A minibinder against an actinomycete homoprotocatechuate catabolism bifunctional isomerase/decarboxylase

The binder covers a surface made of a short helix, the loops on either side of it, and a neighbouring patch where a tyrosine lies near two strands. The target is the homoprotocatechuate catabolism bifunctional isomerase/decarboxylase of Actinomycetes, and the sequence may be just one domain of it. All structures and outcomes here are computational predictions, and none has been measured.

Target sequence: MRLARIATPTGPRPVVQDGDVWAVVVDHHSPGLERTGETHPVDGARLLAPCEPRVVLGMAHNSGPADRLVPPQAFTKSARTVVGPGEPVRLDPAAGKVVVEGELAIVIARTARHLTPEQVPGVILGWTVGNDVTAYEQSALDDKFTQSKNGDGFTPLGPWIETDLAVAGVADLAIDVQVDGATQAEASTSGLAWDVVEQLVYLTSHLTLGPGDVVLTGSPGTSAHVVPGQTSAITIEGIGTLTNPIV

Starting binder, 92 residues: NVFEEAEKLTDEQKKIILEIIKEAAKDDDVKKEFEEIGIDPDDKDLDEMMEKFKDHKKEFRKNSEDDDSKFFKMDRLNDILLRLIKLAKALQ

Backbone model:
Amino acid sequence: MRLARIATPTGPRPVVQDGDVWAVVVDHHSPGLERTGETHPVDGARLLAPCEPRVVLGMAHNSGPADRLVPPQAFTKSARTVVGPGEPVRLDPAAGKVVVEGELAIVIARTARHLTPEQVPGVILGWTVGNDVTAYEQSALDDKFTQSKNGDGFTPLGPWIETDLAVAGVADLAIDVQVDGATQAEASTSGLAWDVVEQLVYLTSHLTLGPGDVVLTGSPGTSAHVVPGQTSAITIEGIGTLTNPIV
Amino acid sequence: NVFEEAEKLTDEQKKIILEIIKEAAKDDDVKKEFEEIGIDPDDKDLDEMMEKFKDHKKEFRKNSEDDDSKFFKMDRLNDILLRLIKLAKALQ
């Protein structure tokens, strides 16, 4: 299933795709995805970020096999930086070199703390495309990743949440990062040093994740430099394409 | 800077880091990643290994300035080495 949020004249709506329509649901976490009876055409709908996380975490040191030499590390993306499909990533002139990072994003289904490996599949709502935008030159002086990771629009998410991939089904998904229609990086989720299970066990050993929270799983060589006036497009196999203008 | 931090290591700390790198490089994919950035995981001397890495990093900048993928990999593995050095210092 594809879970999304769409803009309507009377406000945002949580929806599920049903053929050629977005069917409005009570909420993405409601049992059985209870429908309200309201529908909108899929064609021409304006997609929003597919969730409204209270917490967004990114995995550091999860880009290739040598990363297992050190413990995993997480950093915070502010929920305020989340933007949806077509919404701008805003670069300050003083930011220096900025990169986009194409990442598989985990969307959390329910409250999770101290997970065992066997419990991990049961706390995942689904998967979306994430863009871990980074002011890369600032990161040289930013040990905490606050300034470098949290500029305006620095957390694009979308286009929807794909629910029909099992944890094993996301182990080897192609990731393509394009800037202005030209591929800049191609890789696979198989390049992540720490798998989804390991990441959620690690994170929930330190903190609680809740419904709608997001984990950006790492960029397995899926980075590209961007400047104002360009457009990024990140495609993950089996999920979709997330497109954002850079301003 | 990773080179300055490496110079501050004791001989015991240097030996620990070499053994960690050598053990990890038994995985062929890890070995390939190190070799791509000019690190020979079979070097017996951390100072020599770091000097080769420093020289390779200079040559990479001259020859691959516009290759974003290789630049990001070099920078990532430089950070991994810096964190290994910090861990070795904390354990001593």

At the start, the binder's second and third helices lie against target Gly64, Pro65, Ala66 and Leu69. Its fifth helix runs from target Val99, Tyr136 and Ser223 across to His61, Asp67 and Val70. Mutations always refer to the binder, and each mutant is compared with the parent, the best design up to that point.

Mutant 1. F71A+F72Q+K73L+L77A ranks worse than the parent. In the parent, binder Phe71 and Phe72 both lie against target Tyr136, and Phe72 also reaches Val99 and Ser223. Binder Lys73 has no stable contact, and Leu77 only grazes target Ala66. The mutant has no reliable predicted pose, so its contacts are unknown. Stripping both rings from a largely nonpolar patch is a plausible cause, though the four mutations cannot be separated.

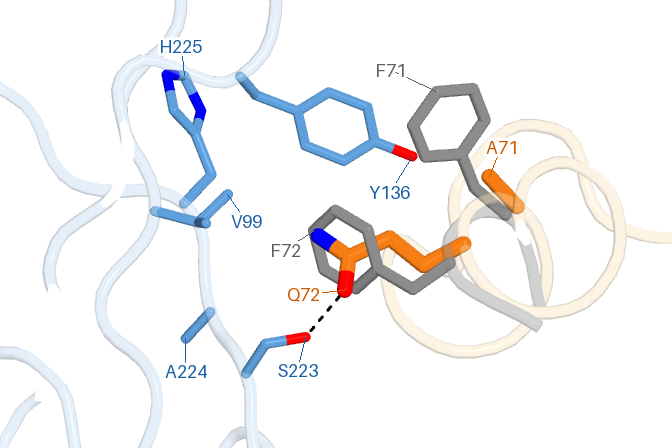
F72Q and F71A are shown near target Val99, Tyr136 and Ser223, with old side chains in gray, new ones in orange and target residues in blue. Dashes in these pictures mark polar contacts in a single prediction; the discussion ignores those that don't recur across predictions.

Mutant 2. F34S+D75E+I80V+R83Q also ranks worse. In the parent, binder Phe34 rests on target Leu69, and Ile80 sits among target His61, Asp67, Leu69 and Val70. Binder Asp75 hydrogen-bonds to target Tyr136, and Arg83 to target His61 and Gln73. The mutant cannot be placed with confidence. Serine and valine both offer less nonpolar surface to target Leu69, which may matter, but two polar contact residues change at the same time.

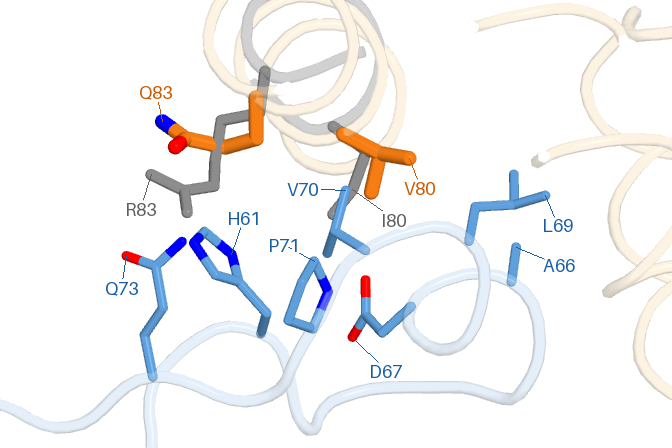
I80V and R83Q are shown with target His61, Asp67, Leu69, Val70 and Gln73.

Mutant 3. With V30M+E33I+L77V+D79Q, the design ranks far worse. Binder Val30 and Glu33 normally enclose the start of the target's short helix: Val30 touches Pro65 and Ala66, while Glu33 lies along Gly64 and Pro65 and hydrogen-bonds to the Ala66 backbone. Binder Leu77 and Asp79 make only marginal contact. No dependable pose emerges. An isoleucine side chain cannot make that hydrogen bond, and methionine may be too long for the space valine fills, so either could contribute.

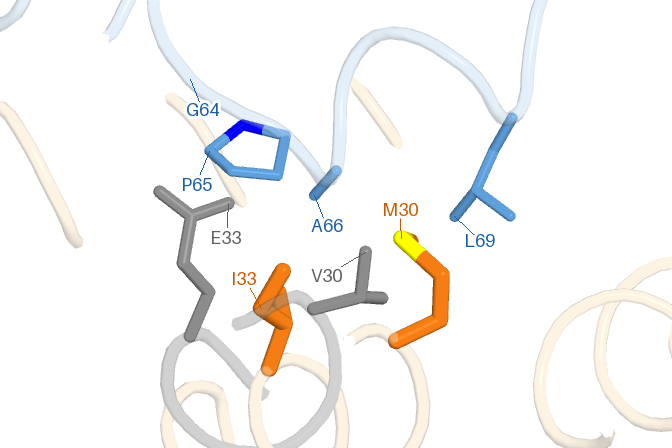
E33I and V30M are shown beside target Gly64, Pro65, Ala66 and Leu69.

Mutant 4. F34I+D68P+D75L+R76F ranks worse. The parent's Arg76 lies against target Ser63 and forms a salt bridge with Asp67, and its Asp75 hydrogen-bonds to target Tyr136. Nonpolar side chains can supply neither bond. The mutant also changes the residue on target Leu69 and puts a proline into the fifth helix at Asp68, which only brushes target His225. With the pose uncertain, lost polar contacts cannot be told apart from a disturbed helix.

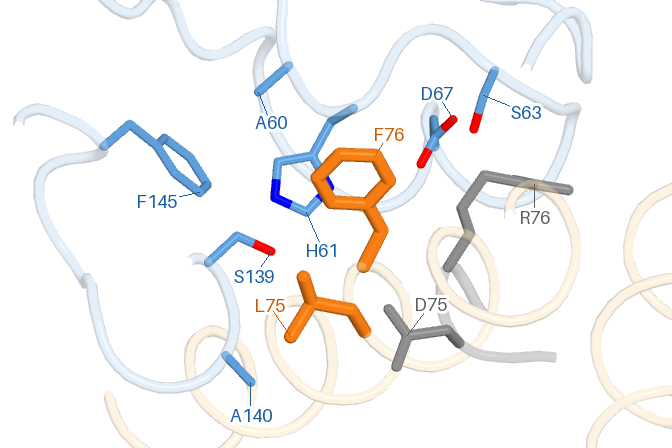
R76F and D75L are shown with target His61, Ser63, Asp67, Ser139 and Phe145.

Mutant 5. F34M alone ranks worse. Binder Phe34 contacts just one target residue, Leu69, yet replacing it leaves no trustworthy pose. Methionine is nonpolar too, so hydrophobicity alone does not seem sufficient. Together with the serine and isoleucine tried earlier, this suggests a need for the broad, rigid ring, either to cover target Leu69 or to brace the binder's own helices.

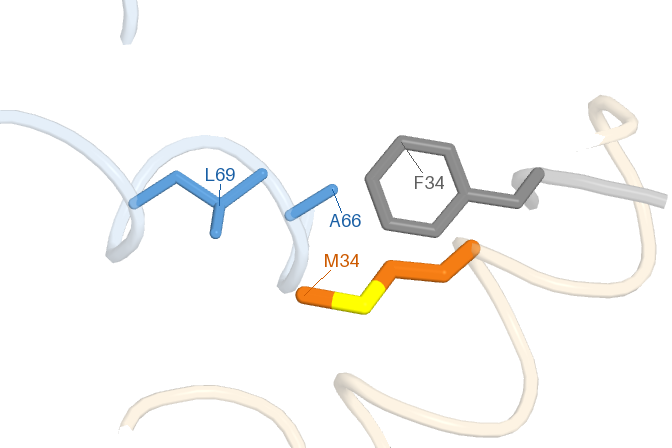
F34M is shown next to target Ala66 and Leu69.

Mutant 6. The single mutation I80Y ranks far worse. Binder Ile80 lies at the centre of the interface, surrounded by target His61, Asp67, Leu69 and Val70. With tyrosine, the prediction finds no convincing arrangement of the complex. A long ring with a polar tip probably fits poorly where a compact, branched side chain sat.

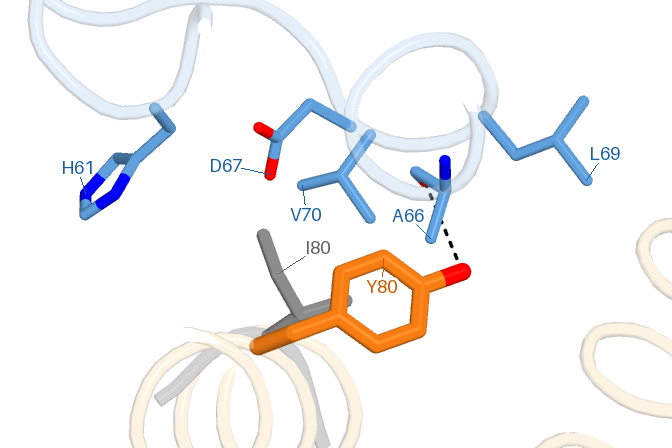
I80Y is shown among target His61, Ala66, Asp67, Leu69 and Val70.

Mutant 7. R83Y+L87K ranks far better and becomes the parent. Binder Arg83 hydrogen-bonded to target His61 and Gln73, whereas Tyr83 lies against Val70 and Pro71. Binder Lys87 gives up the contact that leucine made with target Val70 and finds no lasting replacement. At the other end of the helix, binder Asp68 gains a hydrogen bond to the backbone of target His225. An aromatic face suits valine and proline, so Tyr83 is the likelier source of the gain, although the pair is tested together.

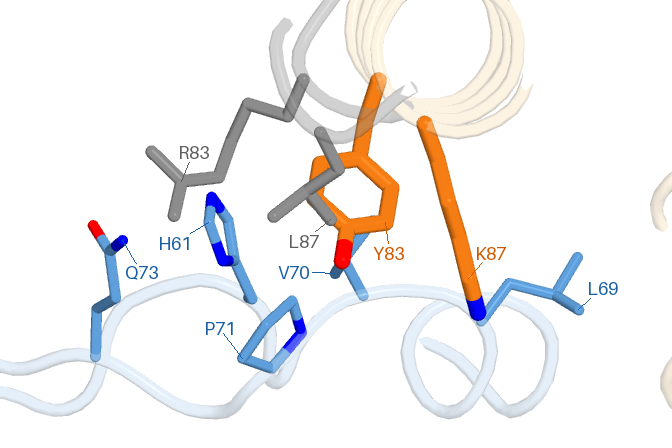
R83Y and L87K are shown with target His61, Val70, Pro71 and Gln73.

Mutant 8. I80Y, now on the new parent, ranks far worse. Here binder Ile80 touches target Ala66, Asp67, Leu69 and Val70. Tyr80 keeps Asp67 and Val70, reaches His61 and adds a hydrogen bond to Asp67, but it leaves Ala66 and Leu69. The bond from binder Asp68 to target His225 also disappears. The new hydrogen bond apparently cannot make up for the lost nonpolar fit, and tyrosine is now disfavored in two backgrounds.

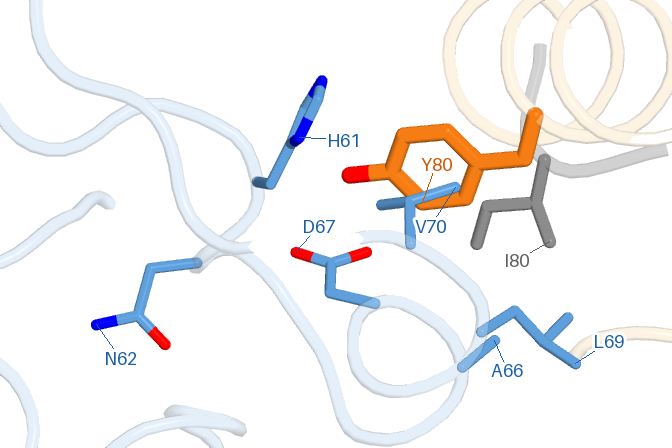
I80Y is shown with target His61, Asn62, Ala66, Asp67, Leu69 and Val70.

Mutant 9. S69L+F72R+R76T+L84P ranks far worse. Binder Ser69 only skims target Gly221, but the other three positions have clear partners on the target: Phe72 has Val99, Tyr136 and Ser223, Arg76 has Ser63 and Asp67, and Leu84 has Leu69. The mutant's pose is unresolved. A charge on the nonpolar patch, removal of the salt bridge and a proline within the helix are all plausible liabilities.

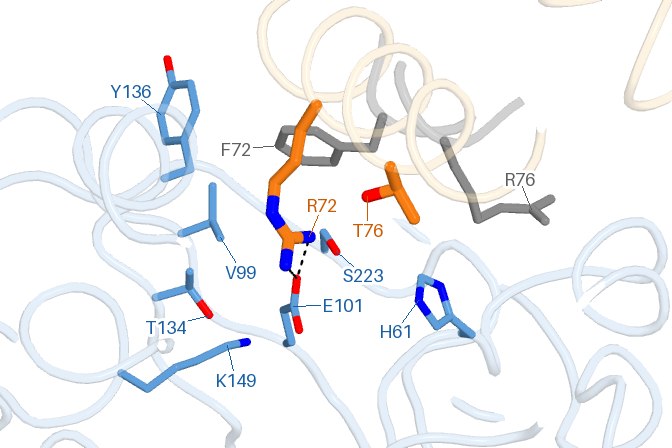
F72R and R76T are shown with target His61, Val99, Glu101, Tyr136 and Ser223.

Mutant 10. E12S+S69A+F72L+D75E ranks about level with the parent and is not kept. Binder Leu72 still touches target Val99 and Tyr136, though no longer Ser223. Glu75 loses the aspartate's hydrogen bond to target Tyr136, and binder Asp68 switches its own from the His225 backbone to Tyr136. Binder Ser12 and Ala69 make no persistent contact. Position 72 therefore seems not to need a ring, and the Asp75 bond looks dispensable, at least when Asp68 takes it over.

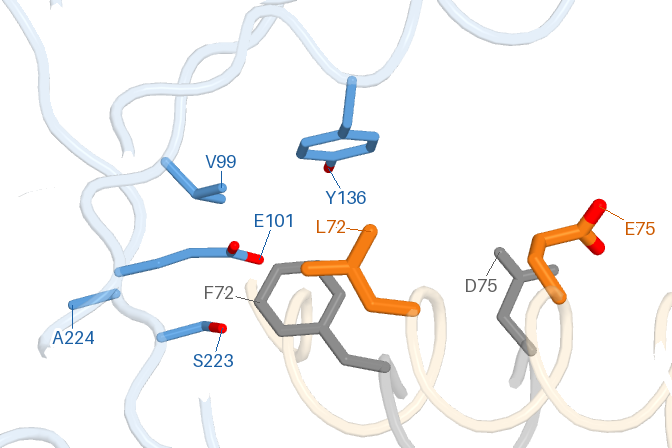
F72L and D75E are shown near target Val99, Tyr136 and Ser223.

Mutant 11. F72V+R76N ranks far worse. Binder Val72 reaches only target Tyr136, losing Val99 and Ser223. Asn76 hydrogen-bonds to target His61, Ser63 and Asp67, but being neutral it cannot replace the salt bridge to Asp67. Since leucine is tolerated at position 72, the inference is that valine is too short, that position 76 needs its charge, or both.

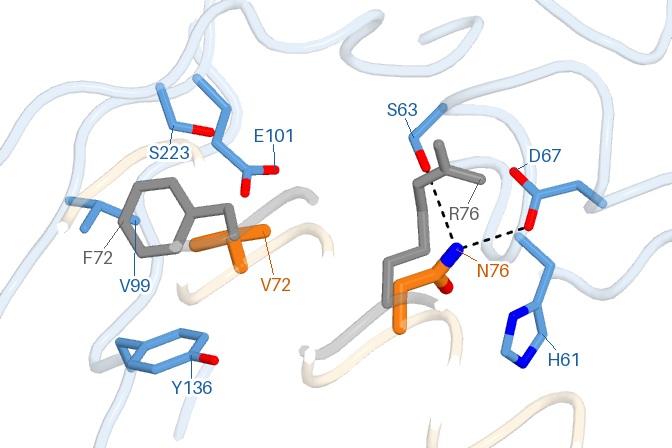
R76N and F72V are shown with target His61, Ser63, Asp67, Val99 and Tyr136.

Mutant 12. The combination V30A+F72H+R76Y+L84K ranks far worse as well. It shrinks binder Val30 over target Pro65 and Ala66, and removes the charge facing target Asp67. It also places more polar side chains where Phe72 met target Val99 and Tyr136 and where Leu84 met target Leu69. No pose is reliable enough to apportion the loss, but every mutant that replaces Arg76 has ranked below its parent.

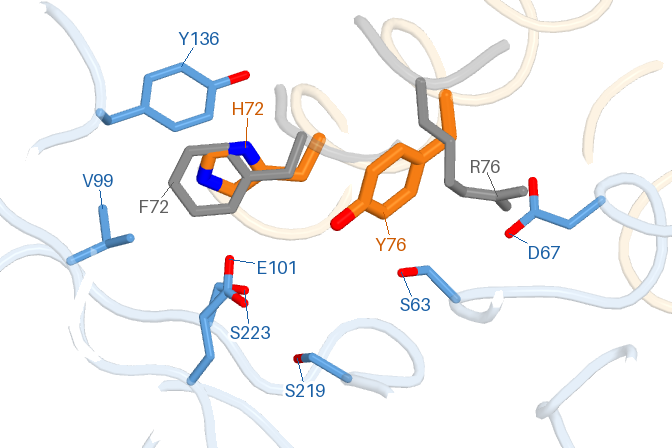
R76Y and F72H, laid onto the parent's pose, are shown with target Ser63, Asp67, Val99, Tyr136 and Ser223.

Mutant 13. D29V+Y83R ranks far worse. Binder Val29 touches target Pro65 just as aspartate did. The restored Arg83 returns to target His61 and Gln73, abandoning Val70 and Pro71. Elsewhere, binder Ile80 loses target Val70, Glu33 loses Gly64, and Asp68 loses a salt bridge with Lys97, while binder Asp75 settles against target Tyr136. Because Lys87 is still present, this supports Tyr83 as the main reason for the gain in mutant 7, though D29V may share in the loss.

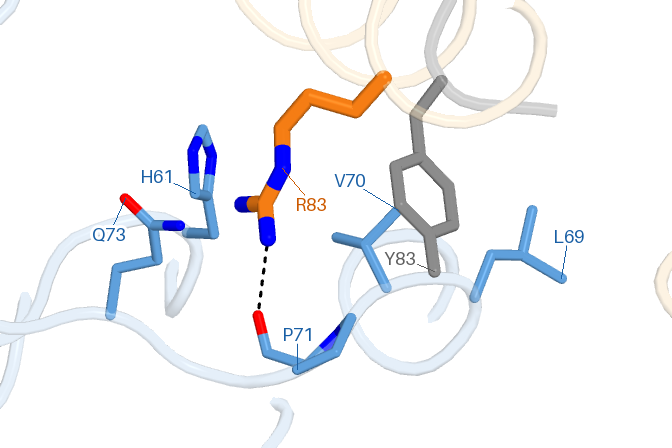
Y83R is shown with target His61, Val70, Pro71 and Gln73.

Mutant 14. D68L ranks better and is carried forward. Binder Asp68 had a salt bridge with target Lys97 and a hydrogen bond to the His225 backbone. Leu68 instead nestles against target Val99, Ser223, Ala224 and His225. The gain belongs to this one mutation, and it comes even though binder Asp75 loses its bond to target Tyr136 and Ile80 loses contact with target Asp67. Covering this strand surface with a nonpolar side chain seems worth more than polar bonds that compete with water.

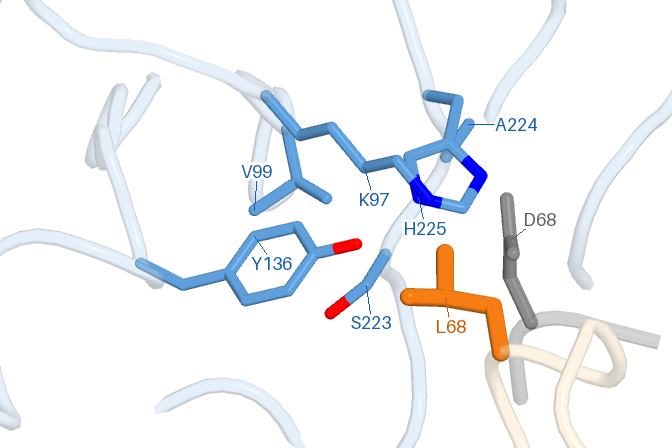
D68L is shown with target Lys97, Val99, Ser223, Ala224 and His225.

Mutant 15. L68G+F71M ranks worse. Binder Gly68 has no side chain to cover the strands and only grazes target Ser223. Met71 has little of the contact that phenylalanine made with target Tyr136. Binder Asp75 regains its hydrogen bond to Tyr136, which is evidently not enough. The result again points to nonpolar coverage at this end, although glycine may also loosen the helix.

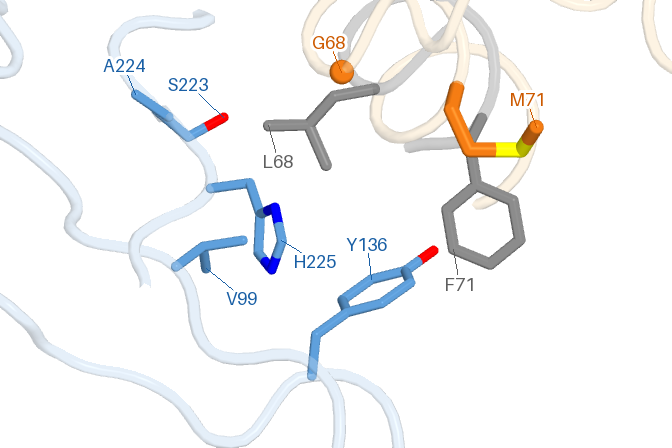
L68G and F71M are shown with target Val99, Tyr136, Ser223, Ala224 and His225.

Mutant 16. D28P+D29N+F72L+K73L ranks better and replaces the parent. Binder Asn29 keeps the contact with target Pro65, and positions 28 and 73 have no regular target contact before or after. Leu72 only brushes target Ser223, where phenylalanine lay against Val99, Tyr136 and Ser223. These contacts do not explain the improvement, and no one mutation can be credited.

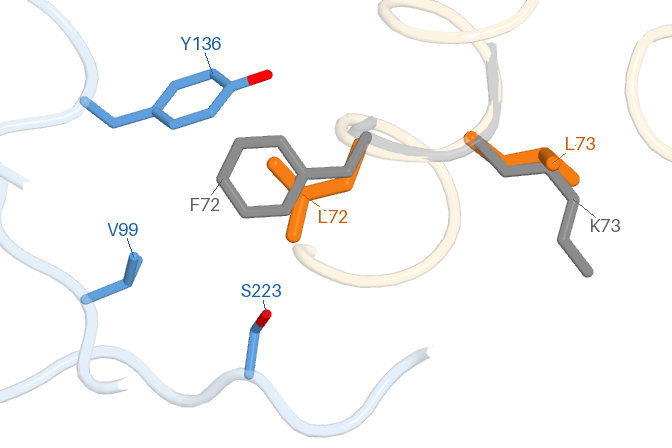
F72L and K73L are shown near target Val99, Tyr136 and Ser223.

Mutant 16 is the best design overall. It carries D28P+D29N+D68L+F72L+K73L+R83Y+L87K, ranks far better than the starting binder, and has a confidently predicted interface.

Final binder: NVFEEAEKLTDEQKKIILEIIKEAAKDPNVKKEFEEIGIDPDDKDLDEMMEKFKDHKKEFRKNSEDDLSKFLLMDRLNDILLYLIKKAKALQ

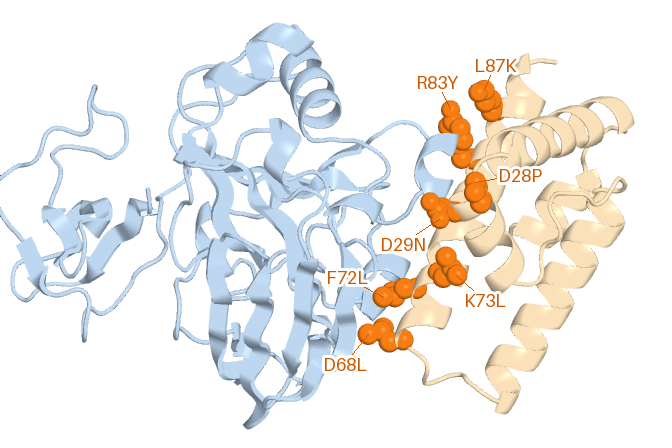
The whole final complex is shown with the target in pale blue, the binder in pale orange and the side chains that differ from the start as orange spheres.

For this target, the predictions favor nonpolar cover at both ends of the binder's fifth helix. One end wants a leucine at binder position 68, against target Val99, Ser223, Ala224 and His225, with Phe71 on target Tyr136. The other wants a tyrosine at position 83, over target Val70 and Pro71. Between them, compact Ile80 fits against target Ala66, Leu69 and Val70, and Arg76 supplies the charge for target Asp67. From the third helix, Phe34 covers target Leu69, Val30 meets Pro65 and Ala66, and Glu33 bonds to the Ala66 backbone. The evidence is most direct for positions 34, 68 and 80, which are tested singly. Binder position 72 accepts phenylalanine or leucine, and the contacts of Asp75 and Leu87 appear expendable.

The predictions disfavor tyrosine at binder position 80 and methionine at 34. On evidence from combined mutations, they also disfavor arginine at 83, a neutral residue at 76, short or polar side chains at 72, and proline within the fifth helix. At positions 68, 80 and 83, they prefer close packing on the target to the polar bonds that the alternatives offer.